Student: How does a nanobody grip a site that mixes greasy side chains with charges of both signs? The target is a phage tail assembly protein from Rhodoblastus acidophilus.

Target: MTSRKFRTEGRRPMIPNNPNNSTVIPAPLPVATVNLSRPLMTHKGQVTSLELREPLAGSFFDHAEPFKIRVKDGRVDFDYDNAAMMRFLADMCGHDVTVLRGLAARDYMTVRTAVTDIILGLTGTEENPTNS

Starting nanobody: QVQLQESGGGLVQPGGSLRLSCAASGRTLSKYQASWFRQAPGKEREFVAVAIGSNAPSFYADSVQGRFTVSRDDAKNTVYLQMNSLKPEDTAVYYCAIRPLYATADSFDYWGQGTQVTVSA

Predicted starting complex, target first:
Amino acid sequence: MTSRKFRTEGRRPMIPNNPNNSTVIPAPLPVATVNLSRPLMTHKGQVTSLELREPLAGSFFDHAEPFKIRVKDGRVDFDYDNAAMMRFLADMCGHDVTVLRGLAARDYMTVRTAVTDIILGLTGTEENPTNS
Amino acid sequence: QVQLQESGGGLVQPGGSLRLSCAASGRTLSKYQASWFRQAPGKEREFVAVAIGSNAPSFYADSVQGRFTVSRDDAKNTVYLQMNSLKPEDTAVYYCAIRPLYATADSFDYWGQGTQVTVSA
């Protein structure tokens, strides 16, 4: 679940002194910033960039995989699930999917690339010489 | 207008090593996956290795697995193919190619002009 769902008043904390209730771990610092070509309208006004942080394990439990890598005939292709990608983006930038639906398509493509880059960085290195 | 320039080919004895380089201009390699293909005389071009990006694993054709290593230096806009334990059947023109980093099935490939590798006693 996203951190936005863990704001519960009166629930017993599972971890000592956790103001967000239960097992919530504080979100990591942003690891990427994506500048938007068109401002995104939010209830707090316009935003001109998205700050992305690494997804937590909860995103992988709660959502389908945002992409799969397919290797065939010497070509490496990414098969995207854009609905799942949008849910990962929401978790990673802190804006609701309803707000993110307002992204310009070119901005979504840029952000999708950035999210893909972050997720791939969780699982390997660029120099794995024998991984086939 | 993208240009890919391969270098490092040559004549080598069986069991020897070569390192191929592919320098890109007109495009920033960090936005592309980079791969090596080869074509022997009278044969169809075949896949050798791919470096998807700095955060993703590399993949190799079965015939070169364990002997060849692809790597990239995005700061130098260059991809490399280290070829060890070379065999006569590795003789071919080697081509580098790029396509978008997170390409889908219909993305374009851009190709270099190739460099000759000859493995013979």

Tutor: It must cover the greasy parts without stranding polar groups. Structures and outcomes here come from prediction, not from any assay. Numbering is sequential along each chain, and every change is to the nanobody, tested against the parent, the best design so far.

Student: What about A56S with A105F? Ala56 touches target Leu120, while Ala105 grazes target Arg70, Arg75 and Asp77.

Tutor: The pair is predicted to be tolerated, and the parent stays. Ser56 loses the contact, and Phe105, despite its bulk, still only grazes.

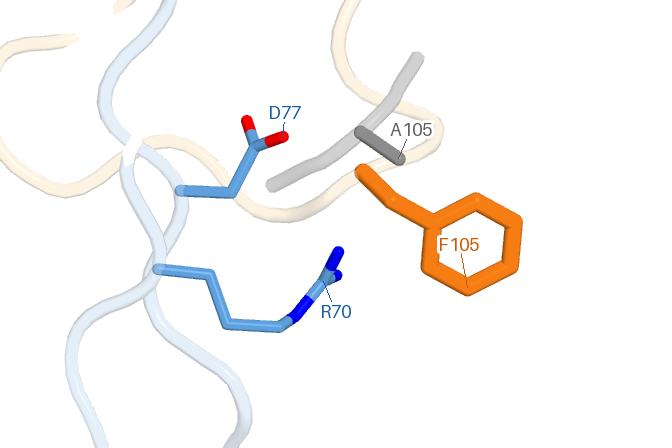
A105F beside target Arg70 and Asp77, with old side chains gray, new ones orange and target residues blue. The close-ups each come from a single predicted structure, whose polar contacts are dashed; the text goes by what most predictions agree on, which may be fewer bonds.

Student: And P57I, S58T and D109F? Pro57 has no steady partner, Ser58 brushes target Glu126, and Asp109 salt-bridges target Arg75.

Tutor: This design scores above the parent and replaces it. The pose shifts, with Ile57 against target Leu120 and Phe109 against Arg75. An aromatic face can suit arginine's flat, charged end, though no single change can take the credit.

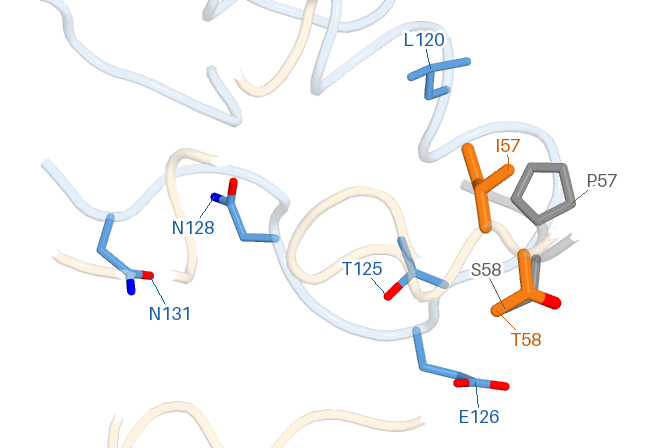
P57I and S58T with target Leu120, Thr125, Glu126, Asn128 and Asn131.

Student: Y102R with T104L? Tyr102 touches target Phe78, Thr113, Thr116 and Leu120 and hydrogen-bonds to Asp117; Thr104 touches target Tyr80.

Tutor: They are predicted to be damaging. Arg102 salt-bridges Asp117 but loses Leu120, and Leu104 finds no partner. The charge pair may not repay the lost packing.

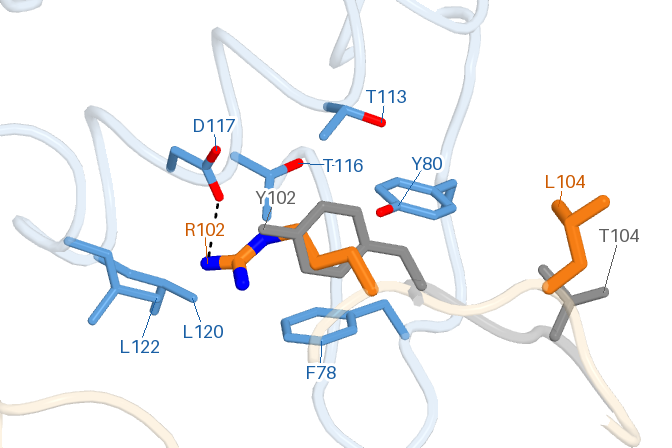
Y102R and T104L with target Phe78, Tyr80, Thr113, Asp117 and Leu120.

Student: T104S with F109D, where the parent rests on target Tyr80 and Arg75 respectively?

Tutor: That scores below the parent. Ser104 loses Tyr80 while Asp109 regains its salt bridge, hinting that Arg75 prefers a ring here.

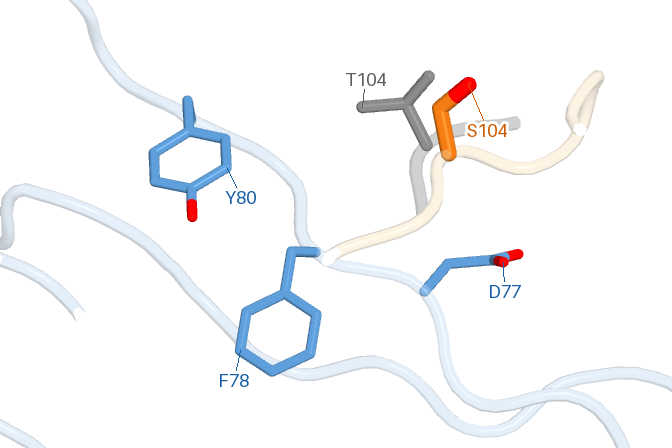
T104S with target Asp77, Phe78 and Tyr80.

Student: A103G and F108G? Ala103 makes a backbone hydrogen bond with target Phe78; Phe108 has no steady target contact.

Tutor: Predicted to be advantageous, both are carried forward. The backbone bond goes, but the nanobody's Leu101 reaches target Phe78, its Phe59 reaches Ile69, and its Arg99 packs against Arg75. The glycines may let the CDR3 loop resettle.

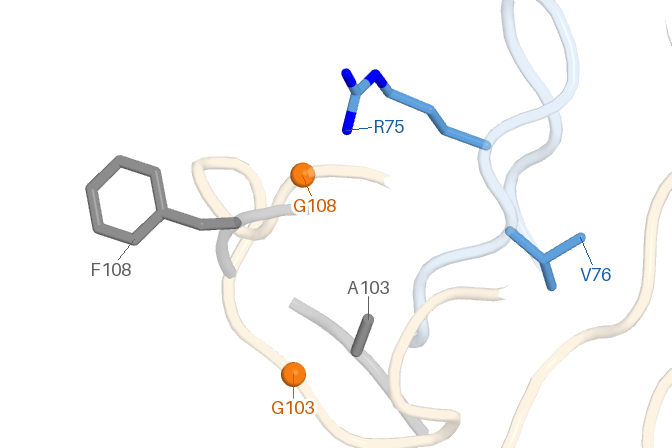
A103G and F108G with target Arg75 and Val76.

Student: R99N, L101S and S107D? Arg99 salt-bridges target Asp77, hydrogen-bonds to Val76's backbone and lies against Arg75. Leu101 touches target Phe78, and Ser107's backbone bonds to Arg75.

Tutor: The design scores far below the parent. All three positions lose their contacts, probably because shorter polar side chains cannot supply the same reach and packing.

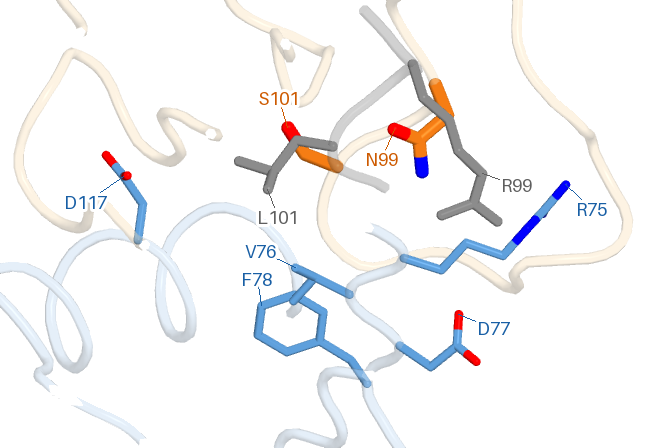
R99N and L101S with target Arg75, Val76, Asp77 and Phe78.

Student: G103A with F109D? Gly103 has no steady partner, and Phe109 lies against target Arg75.

Tutor: This is predicted to be damaging. The backbone bond to target Phe78 and the Arg75 salt bridge return, but the nanobody's Phe59 leaves target Ile69 and Val71, and its Val50 leaves Val76. That packing seems to matter more.

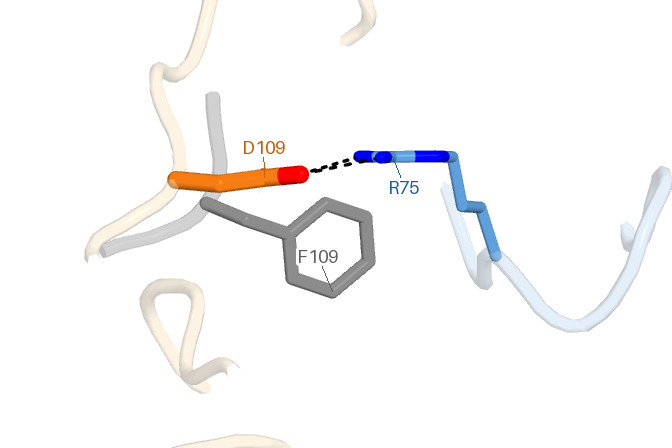
F109D beside target Arg75, with the old binder laid onto the new pose.

Student: Q33S with F109W? Gln33, in CDR1, touches target Val76 and bonds to its backbone; Phe109 still meets Arg75.

Tutor: It scores level with the parent, which stays. Ser33 only brushes Val76, Trp109 moves to target Gly74, and the nanobody's Arg99 loses its polar bonds. A new salt bridge from its Lys31 to target Asp117 may help compensate.

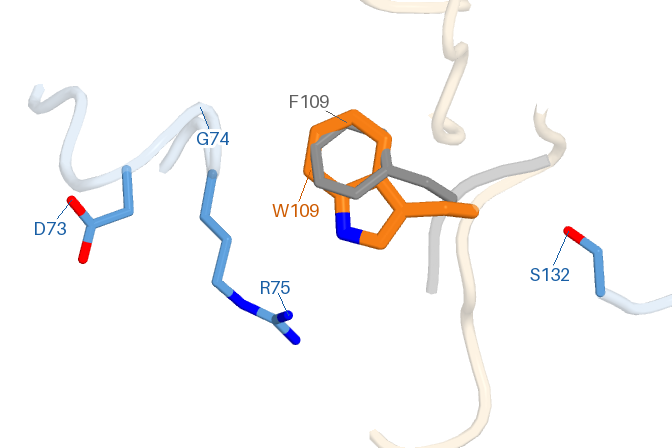
F109W with target Asp73, Gly74 and Arg75, the old binder laid onto the new pose.

Student: L101I and F109M, whose present residues touch target Phe78 and Arg75 respectively?

Tutor: Together they score below the parent. Ile101 keeps its contact but Met109 does not, suggesting that position 109 needs a flat ring more than mere greasiness.

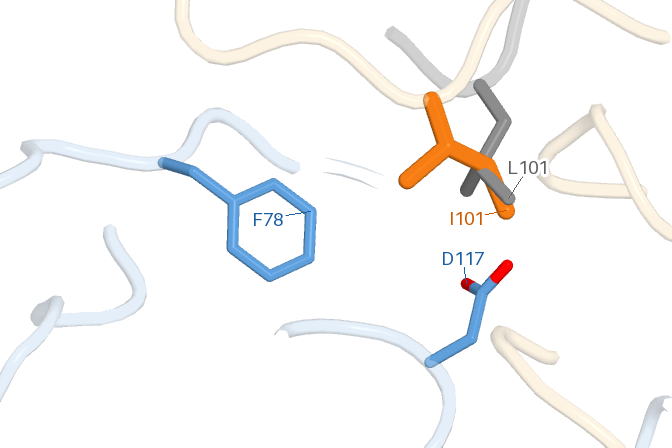
L101I with target Phe78 and Asp117.

Student: I57P alone? Ile57, in CDR2, leans on target Leu120.

Tutor: Restoring proline is predicted to be advantageous and gives a new parent. Pro57 only skims Leu120, which the nanobody's Ile52 now contacts. Proline may brace the loop, and the earlier gain probably owed more to Phe109 or Thr58 than to Ile57.

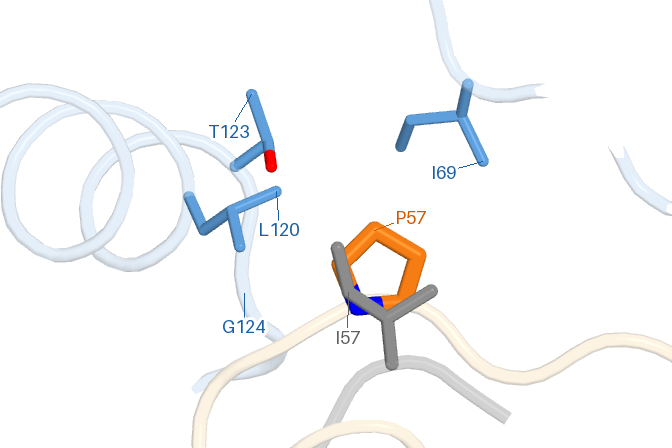
I57P with target Ile69, Leu120, Thr123 and Gly124.

Student: F59M? Phe59 covers target Ile69 and Val71.

Tutor: This scores far below the parent. Met59 keeps only Val71, and as the pose shifts, the nanobody's Ile52 and Leu101 lose target Leu120 and Phe78. A broad, rigid ring apparently anchors this patch as a flexible chain cannot.

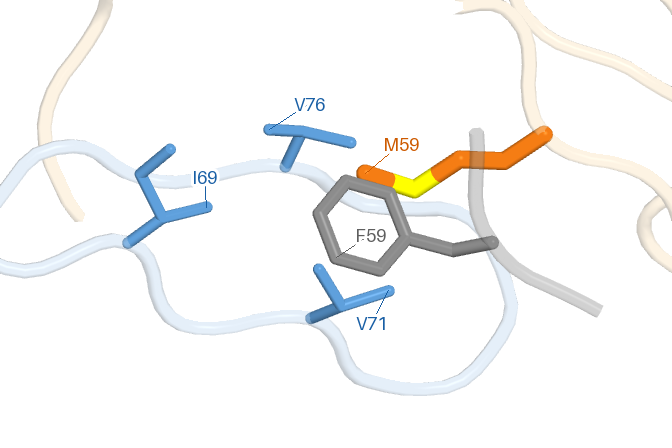
F59M with target Ile69, Val71 and Val76.

Student: A105S, where alanine has no steady target contact?

Tutor: It is predicted to be tolerated, leaving the parent in place. Ser105 finds no partner either, so this position seems to matter little.

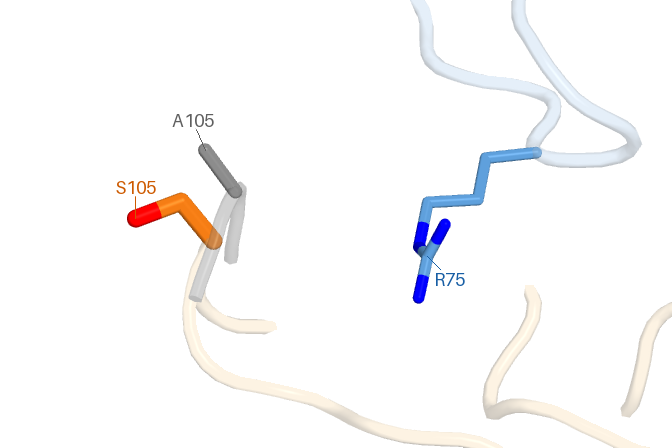
A105S with target Arg75.

Student: I52P with Y102H? Ile52 touches target Val76 and Leu120; Tyr102 packs against target Phe78, Thr113 and Thr116 and bonds to Asp117.

Tutor: The pair is predicted to be severely damaging. Pro52 keeps only Val76, and His102 trades its contacts for a hydrogen bond to target Tyr80. Both probably lack the reach to hold the target's helix.

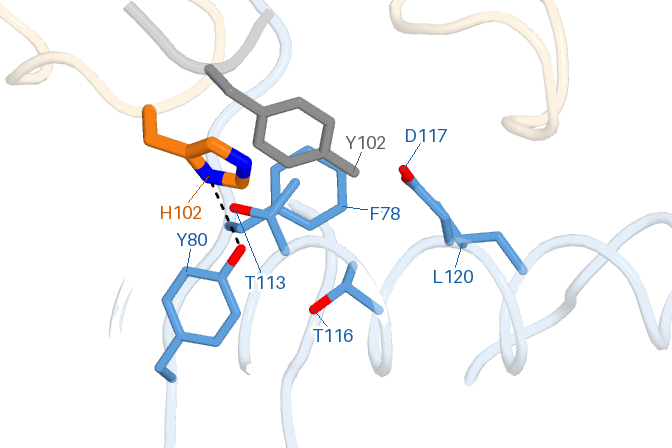
Y102H with target Phe78, Tyr80, Thr113, Thr116 and Asp117.

Student: S35K with R99K? Ser35 brushes target Gly74, and Arg99 engages target Arg75, Val76 and Asp77.

Tutor: That scores far below the parent. Lys35 bonds to Gly74's backbone, but Lys99 holds nothing and the pose moves. Charge alone seems insufficient without arginine's flat, multiply bonding end, although Lys35 may share the blame.

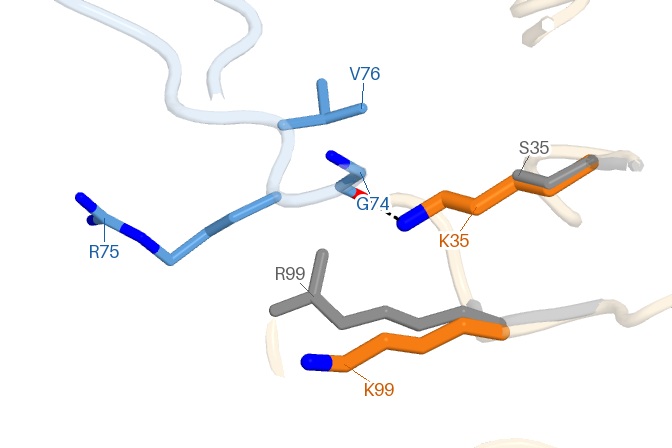
R99K and S35K with target Gly74, Arg75 and Val76, the old binder laid onto the new pose.

Student: V50W, I52N and Y102F? Val50 and Ile52 share target Val76, Ile52 also meets Leu120, and Tyr102 bonds to target Asp117.

Tutor: These are predicted to be heavily damaging, with no reliable placement on the target. Crowding, polarity in a greasy patch and the missing hydroxyl are all possible causes.

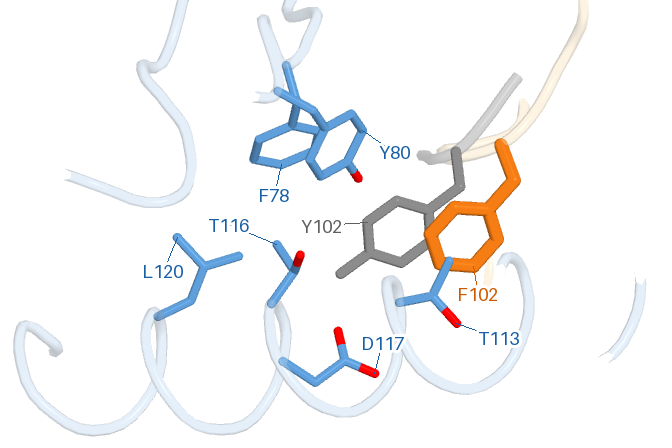
Y102F with target Phe78, Thr113, Thr116 and Asp117, the variant laid onto the earlier design's pose.

Student: S54E with T104P? Neither current residue touches the target steadily.

Tutor: This design scores above the parent and is kept. Neither new residue makes steady contact, so the interface doesn't explain the gain; Pro104 might stiffen CDR3.

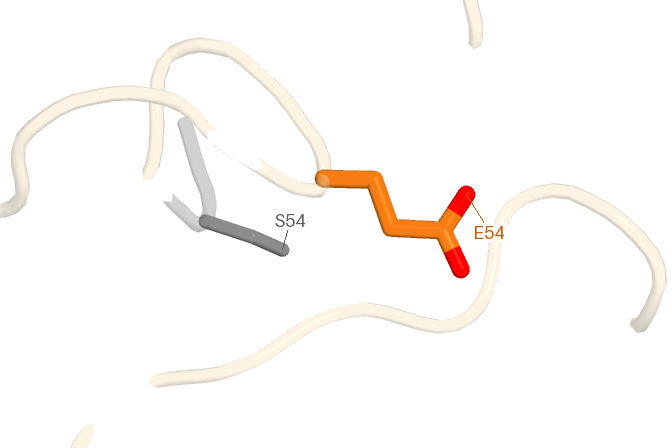
S54E, with no target residue close enough to be drawn.

Student: Which design is best overall?

Tutor: That one, which scores far above the start and has a confidently predicted interface. It carries S54E, S58T, A103G, T104P, F108G and D109F.

Final nanobody: QVQLQESGGGLVQPGGSLRLSCAASGRTLSKYQASWFRQAPGKEREFVAVAIGENAPTFYADSVQGRFTVSRDDAKNTVYLQMNSLKPEDTAVYYCAIRPLYGPADSGFYWGQGTQVTVSA

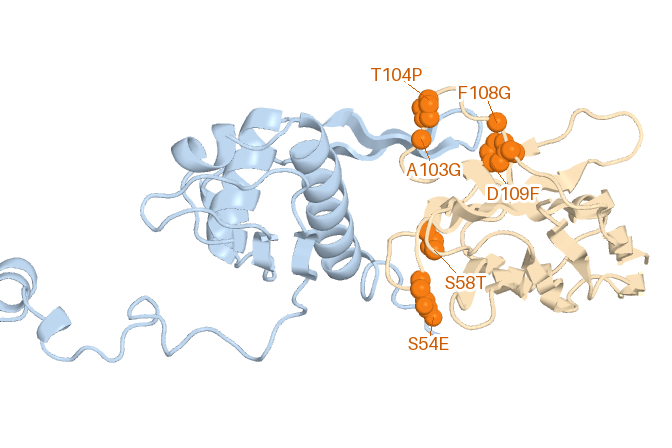
The whole final complex, target pale blue and binder pale orange, with side chains that differ from the start as orange spheres.

Student: So what does this target want?

Tutor: The predictions favor hydrophobic cover: the nanobody's Phe59 over target Ile69 and Val71, its Val50 and Ile52 on Val76, with Ile52 reaching Leu120, and its Leu101 on Phe78. They favor Arg99 engaging target Asp77 and Val76's backbone, Tyr102 packing on the helix while bonding to target Asp117, and an aromatic at 109, beside target Arg75. The loops do well with glycine at 103 and 108 and proline at 57 and 104, though only Pro57 is tested alone. The predictions argue against methionine in place of the contacting rings, against substitutes for Arg99 or Tyr102, and against buying a salt bridge at the cost of packing.